Designing a nanobody against a Pacificibacter Hpt domain-containing protein

The target, an Hpt domain-containing protein from Pacificibacter: MINKKHSQTAIEQKLAQTLERTKQRFIVDLNHKIAEIETIQILIQNETERQNALARLAFITHRFSGIAATLGLQSIGDCAAEIEQQIASFIQTPTQLSILSGRIEKLLDLMEDAIVKAL

The starting nanobody, numbered sequentially rather than by an antibody scheme: QVQLVESGGGSVQPGESLRLSCQASGRLSSFSSMAWYRQAPGKQRELVARIRSSGSTSYGDSAWGRFTISRDNTRNTVYLQMTSLNVEDTAVYYCNGRLATDGDDDDPNLYWGRGTQVTVSS

Computed backbone of the complex, before any changes:
């Protein structure tokens, strides 16, 4: 057991380095996704563009909800999951659209803050 | 290059107001977002307010309901209107901007001002 302590420490260090590299790549991707989500936020106000924009948003938030918590970004993952669930329940009323817009703004703030804190 | 310069800090008493200004040397419209962060002695830097190029705003928990961020693109200036100040608002306030057009590389596109001191004391 003690003789394996050094190899367990080396494995733990390699895993931590891998997670940190993955987190840094995710942070870079956040920078690009902010612009995409800001565009989506405009497009959902247009009835003609709404469904395509919601589909793209559902894709982005699905990916975030699947990985963000593992990278130590739980609040991003939780907010993304709320958005994904709302889209899955269909957006039919102006009130539902307003709630969605508020959640998108929260997600954008969390993403921007994560970028700032990573630097 | 791009510079952000804060002004409007100072010493005030609890309950008073201040307006901070952040002037950009380049076009303010080139930033996808502008934000105010603050750092009190012995604490981590925290978000106070953010305004995105869309005009959307968001606020940190400590600022909610008391502070307002606004933007004037013709003056290349972002403002933080602070009201109902208390001693816990004492900090250095930093302007932060993120460029919209840093394109295809992995470099951070964040810019910071030097900060302006706000002190709230009786």
């Amino acid at each position: 057991m003690i003789n394996k302590k050094h190899s367990q420490t080396a494995i733990e260090q390699k895993l931590a380095q891998t997670l940190e590299r993955t987190k840094q790549r995710f942070i870079v991707d956040l920078n690009h996704k902010i612009a995409e989500i800001e565009t989506i936020q405009i497009l959902i106000q247009n009835e003609t563009e709404r469904q395509n924009a919601l589909a793209r948003l559902a894709f982005i938030t699905h990916r975030f909800s699947g990985i963000a918590a593992t990278l130590g970004l739980q609040s991003i993952g939780d907010c993304a999951a709320e958005i994904e669930q709302q889209i899955a329940s269909f957006i039919q009323t102006p009130t539902q659209l307003s709630i969605l817009s508020g959640r998108i703004e929260k997600l954008l703030d969390l993403m921007e803050d994560a970028i700032v804190k990573a630097l | 290059q791009v510079q952000l310069v804060e002004s409007g800090g100072g010493s005030v008493q609890p309950g008073e107001s201040l307006r901070l200004s952040c002037q950009a040397s380049g076009r303010l419209s080139s930033f996808s977002s502008m934000a105010w962060y603050r750092q009190a002695p012995g604490k981590q830097r925290e978000l106070v307010a953010r305004i995105r190029s869309s005009g959307s705003t968001s606020y940190g928990d400590s600022a909610w309901g008391r502070f307002t961020i606004s933007r004037d693109n013709t003056r290349n200036t972002v403002y933080l209107q602070m009201t109902s100040l208390n001693v816990e608002d004492t900090a250095v306030y930093y302007c932060n901007g993120r460029l919209a057009t840093d394109g295809d590389d992995d470099d951070p596109n964040l810019y910071w001002g030097r900060g302006t001191q706000v002190t709230v004391s009786s």

Every structure and outcome here is a computed prediction, and none is a laboratory measurement.

Q: Trial 1 makes the substitution Gly103His in the binder's CDR3. How does it compare with the starting design, the first reference?

A: The modelled interaction is essentially unchanged. Glycine only grazes the target's His32, and the larger histidine does no more. The reference stays.

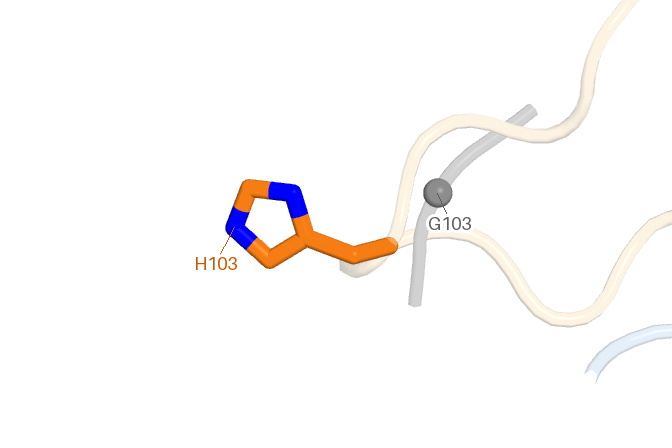
Gly103His, with no target residue near enough to draw; close-ups show old side chains in gray, new ones in orange and target residues in blue. Only one of the repeated predictions is pictured each time, with dashes for its possible hydrogen bonds; the text goes by what most predictions agree on, which may be fewer bonds.

Q: Trial 2 combines Arg50Asn in CDR2 with Asn109Ser in CDR3. What follows?

A: The modelled interaction gets much weaker, and no reliable pose emerges. Arg50 forms salt bridges with the target's Asp109 and Glu112, which a short, neutral asparagine cannot do. The binder's Asn109 has no stable contact to lose, so the arginine is the likelier cause, though the pair is not separated. Both are dropped.

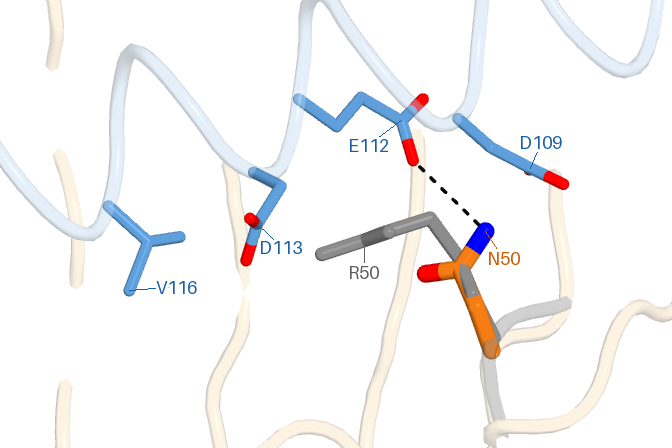
Arg50Asn beside the target's Asp109, Glu112, Asp113 and Val116.

Q: What does Leu110Pro, in CDR3, do in trial 3?

A: It weakens the modelled interaction. Leucine rests against the target's hydrophobic Val116 and Leu119, while proline reaches only Leu119. The binder's Arg98 and Asn109 gain contacts, but Asp106 and Pro108 lose theirs. Proline's shorter reach and constrained backbone probably suit this stretch poorly, and leucine stays.

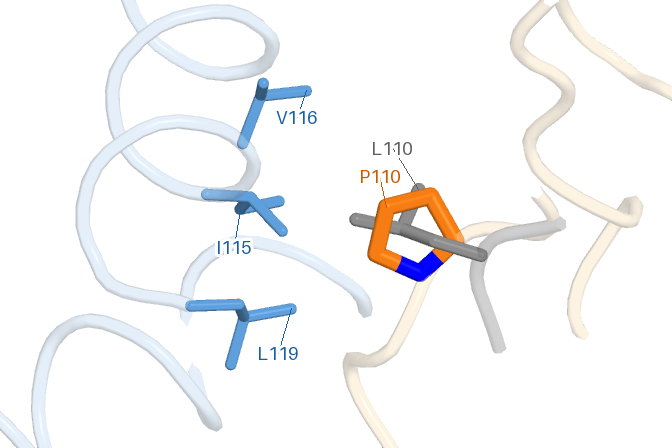
Leu110Pro beside the target's Ile115, Val116 and Leu119.

Q: Trial 4 tries Thr101Gly, also in CDR3. How does it fare?

A: The modelled interaction gets stronger. Threonine has no lasting contact, and glycine merely brushes the target's Ala35. Next door, however, the binder's Asp102 now hydrogen-bonds to and lies against the target's His32. Arg98 also gains contact with the target's Glu112, while Asp106 leaves its Val28. Glycine's flexibility may let the loop settle more closely. This design becomes the reference.

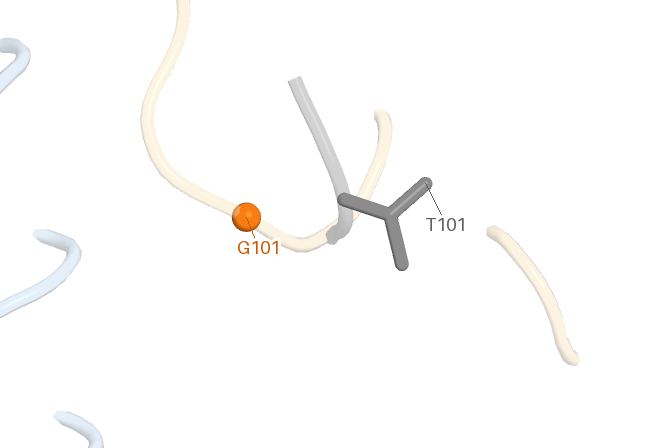
Thr101Gly, with the old binder laid onto the new pose and no target residue close enough to show.

Q: Trial 5 puts Gly103His/Asp106Leu into that CDR3. What is the result?

A: The modelled interaction holds about level. Position 103 still skims the target's His32, and neither residue at 106 engages the target consistently. The binder's Asn109 gains a hydrogen bond to the target's Asn31, while Asp105 loses contact with its Val28. Neither substitution is kept.

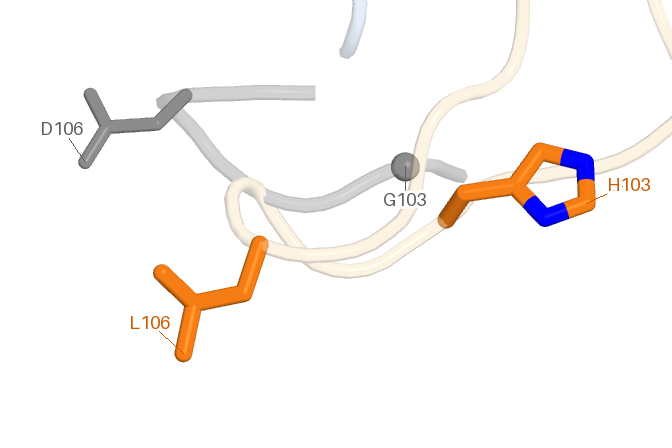
Gly103His/Asp106Leu, with no target residue in drawing range.

Q: And Asp106Leu alone, in trial 6?

A: Here the modelled interaction gets weaker. Position 106 again has no stable contact, but the binder's Arg98 loses its hydrogen bond to the backbone of the target's Asn31, suggesting an indirect effect through loop shape. His103 may have offset this cost in the previous trial. Asp106 stays.

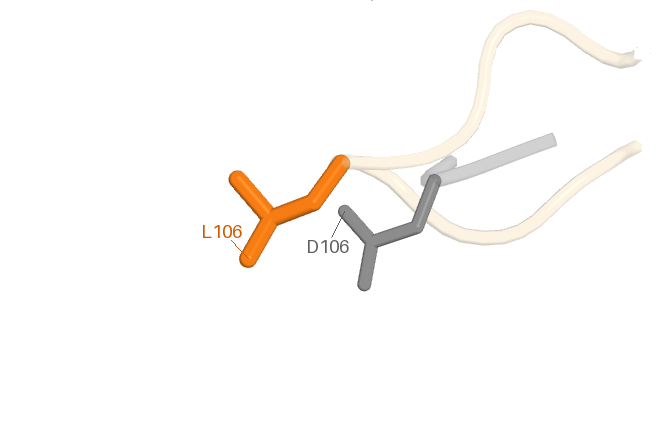
Asp106Leu, with no target residue nearby to draw.

Q: Trial 7 joins Arg52Trp in CDR2 to Asn96Thr at the base of CDR3. What happens?

A: There is little change in the modelled interaction. In the reference, Arg52 forms salt bridges with the target's Glu38, Glu105, Asp109 and Glu112 and leans on Leu108. Tryptophan gives up the charge but lies across Glu105, Leu108 and Asp109. Thr96 loses the asparagine's faint touch on the target's Val116.

The binder's Ser33 and Arg50 lose polar bonds to the target's Glu112, while Arg98 gains a salt bridge there. That exchange and the broad ring may compensate, but the substitutions' separate effects are unknown. The reference stands.

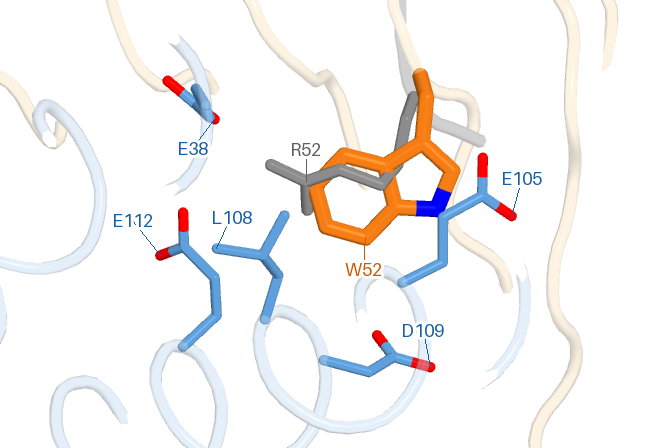
Arg52Trp among the target's Glu38, Glu105, Leu108, Asp109 and Glu112.

Q: How does Arg52Tyr do in trial 8?

A: The modelled interaction becomes far weaker. Tyrosine touches the target's Glu105 and hydrogen-bonds to Asp109, but the pose shifts. The binder's Ser33 and Ser58 lose their hydrogen bonds, and framework residues Tyr37 and Gln44 find new contacts. Tyrosine seems to supply neither arginine's charge nor tryptophan's breadth, and it is discarded.

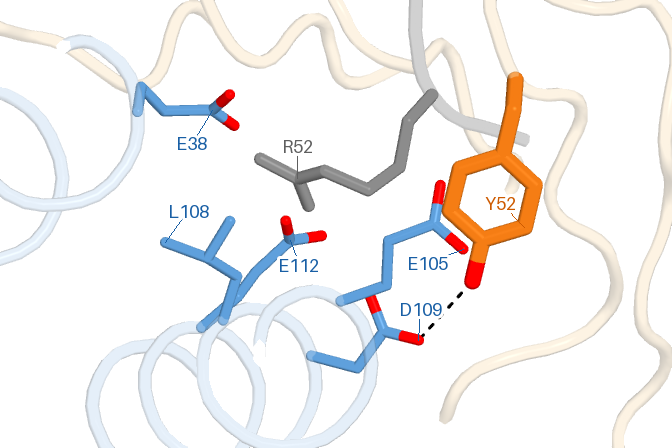
Arg52Tyr with the target's Glu38, Glu105, Leu108, Asp109 and Glu112.

Q: Trial 9 turns to CDR1 with Ser32Gly. What is the effect?

A: The modelled interaction stays much the same. Removing the hydroxyl removes a hydrogen bond to the target's Glu38, and the binder's Tyr37 also loses its bond to the target's Asp113. A salt bridge to the target's Glu112 passes from Arg52 to Arg98, and Leu110 meets the target's Ile115. The serine's bond appears dispensable, but the substitution is not adopted.

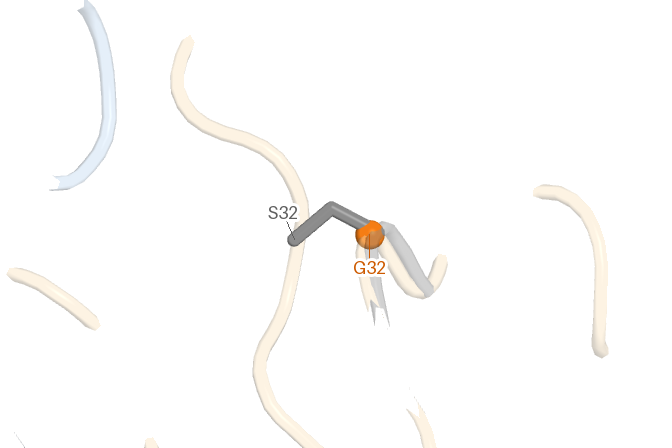
Ser32Gly, with the old binder laid onto the new pose and no target residue near enough to show.

Q: What comes of Asp105Leu, in CDR3, in trial 10?

A: A weaker modelled interaction results. Aspartate touches the target's Val28 and hydrogen-bonds to His32. Leucine keeps the Val28 contact but cannot make that bond, and the binder's Asp102 stops resting on His32 as well. This spot seems to need a polar partner for the histidine, so Asp105 remains.

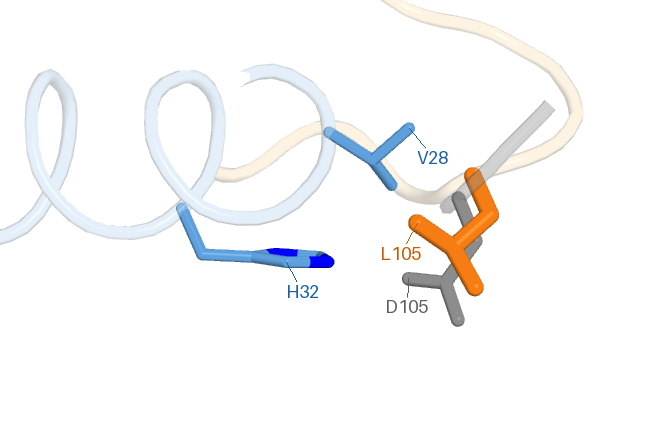
Asp105Leu beside the target's Val28 and His32.

Q: Trial 11 pairs Ser58Ala in CDR2 with Asn109His in CDR3. How does the pair compare?

A: It strengthens the modelled interaction. Position 58 trades a hydrogen bond to the target's Asp109 for a nonpolar contact with the same residue. The binder's His109, like the asparagine before it, has no consistent contact. The contacts do not explain the gain, and neither substitution can be credited alone. Both enter the new reference.

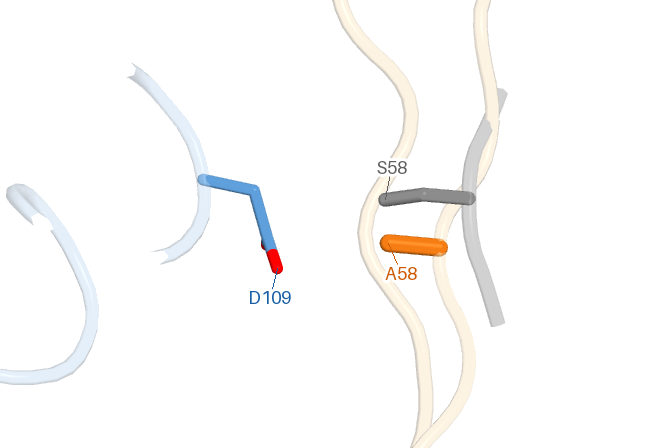
Ser58Ala next to the target's Asp109.

Q: Trial 12 combines Ser33Asn in CDR1 with Arg52Ile in CDR2. What follows?

A: The modelled interaction weakens sharply, leaving no trustworthy pose. In the reference, Ser33 hydrogen-bonds to the target's Glu112, and Arg52 pairs with its Glu38, Glu105 and Glu112. Isoleucine offers these acids no charge, and asparagine may fit poorly where serine sits. Either could be responsible, and both are dropped.

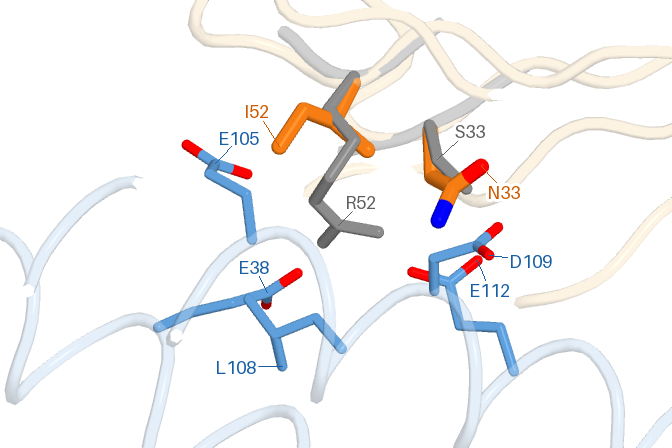
Ser33Asn/Arg52Ile, laid onto the earlier design's pose, with the target's Glu38, Glu105, Leu108, Asp109 and Glu112.

Q: What does Arg98Gln, in CDR3, do in trial 13?

A: The modelled interaction gets much weaker, and the binder cannot be placed with confidence. Arg98 hydrogen-bonds to the target's Asn31, including its backbone, and lies along Ile34 and Glu112. Glutamine can also donate hydrogen bonds, but it is shorter and neutral, so reach and charge probably matter. Arg98 is retained.

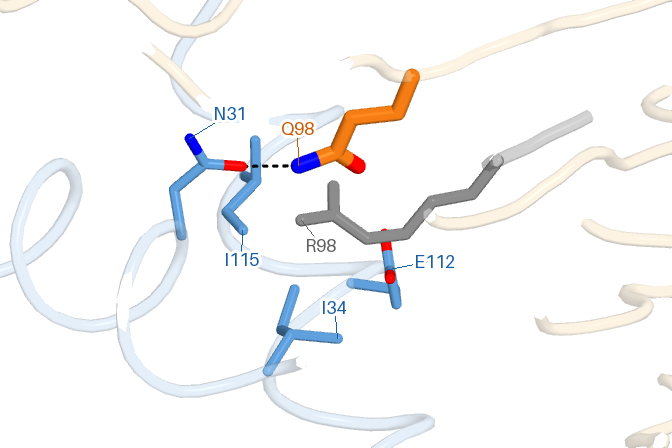
Arg98Gln among the target's Asn31, Ile34, Glu112 and Ile115.

Q: Trial 14 tries Gly103Ile in CDR3. How does it fare?

A: The modelled interaction weakens. Isoleucine, like glycine, hardly reaches the target's His32, but the neighbouring Asp102 loses its hold on that residue. Arg50 also loses a hydrogen bond to the backbone of the target's Asp109, though Pro108 gains contact with its Leu119. Branching close to the backbone may distort the loop. The reference stays.

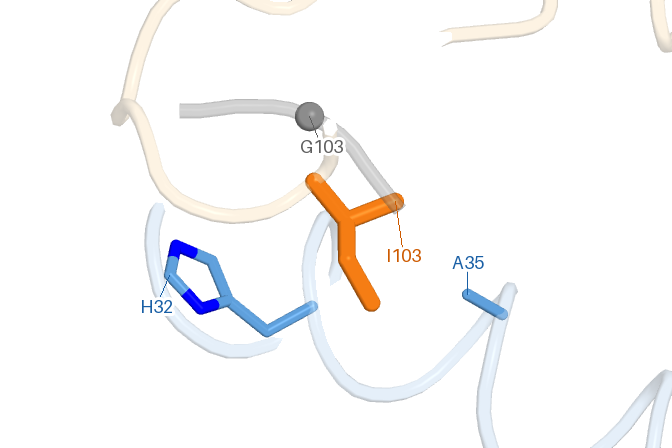
Gly103Ile near the target's His32 and Ala35.

Q: What about Arg52Phe, in CDR2, in trial 15?

A: The modelled interaction is far weaker. The binder adopts a different pose, with phenylalanine on the target's Ile115 and Val116, away from the acids that held arginine. A ring with no charge or hydrogen-bond donor seems ill suited to that acidic patch. Arg52 stays.

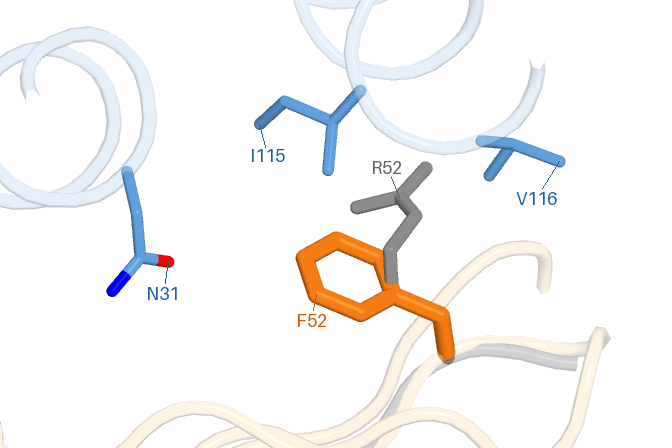
Arg52Phe, with the old binder laid onto the new pose, near the target's Asn31, Ile115 and Val116.

Q: Trial 16 makes Gly103His on the current reference. What is the outcome?

A: The modelled interaction gets stronger, and the substitution is kept. Histidine still only grazes the target's His32, so direct contacts do not account for the gain. The same substitution made little difference in the starting design, suggesting that its value depends on the substitutions acquired since.

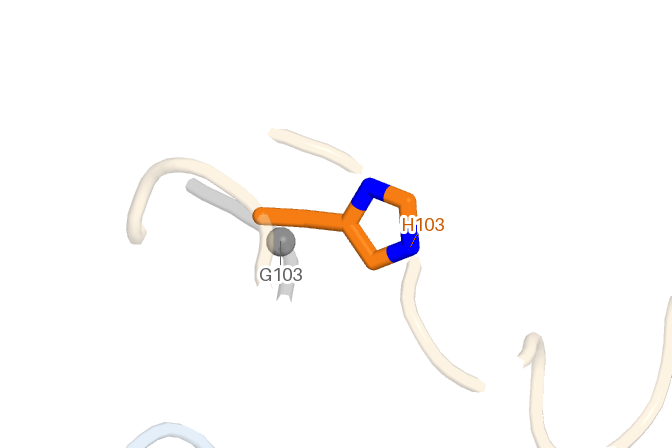
Gly103His, with no target residue close enough to be drawn.

The best design overall carries Ser58Ala/Thr101Gly/Gly103His/Asn109His. Its modelled interaction is far stronger than the starting design's, and its interface is predicted with confidence, with the binder's His109 now resting on the target's Asn31.

Its sequence is: QVQLVESGGGSVQPGESLRLSCQASGRLSSFSSMAWYRQAPGKQRELVARIRSSGSTAYGDSAWGRFTISRDNTRNTVYLQMTSLNVEDTAVYYCNGRLAGDHDDDDPHLYWGRGTQVTVSS

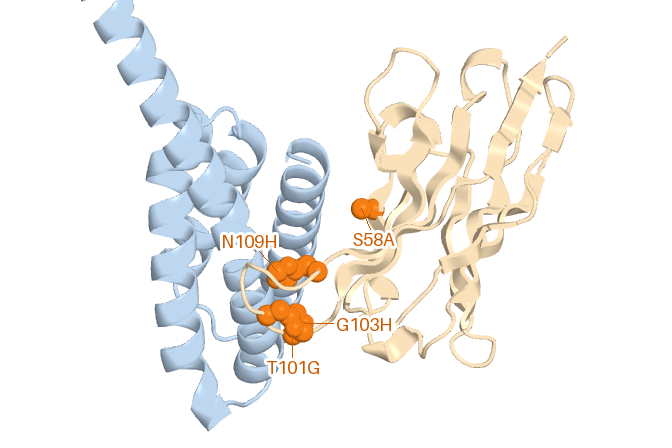
The whole final complex, with the target in pale blue, the binder in pale orange and side chains that differ from the start as orange spheres.

On this largely helical surface, the predictions favor long, positive side chains at binder positions 50 and 52, facing the target's acidic Glu38, Glu105, Asp109 and Glu112. Small polar residues such as Ser33 and Ser54 add hydrogen bonds there. They also favor Arg98 reaching the target's Asn31 and Ile34, and aspartates at 102 and 105 bonding to its His32. Framework Tyr37 and Trp112 cover the target's hydrophobic Val116. Glycine suits binder position 101, histidine suits 103 in the final setting, and Ala58 and His109 are supported only as a pair.

The predictions disfavor removing the interface arginines, with only Trp52, alongside Thr96, breaking even. They also disfavor proline at binder position 110, isoleucine at 103, and leucine at 105 or, on its own, at 106. Even CDR3 residues that scarcely meet the target deserve care, since they appear to position the ones that do.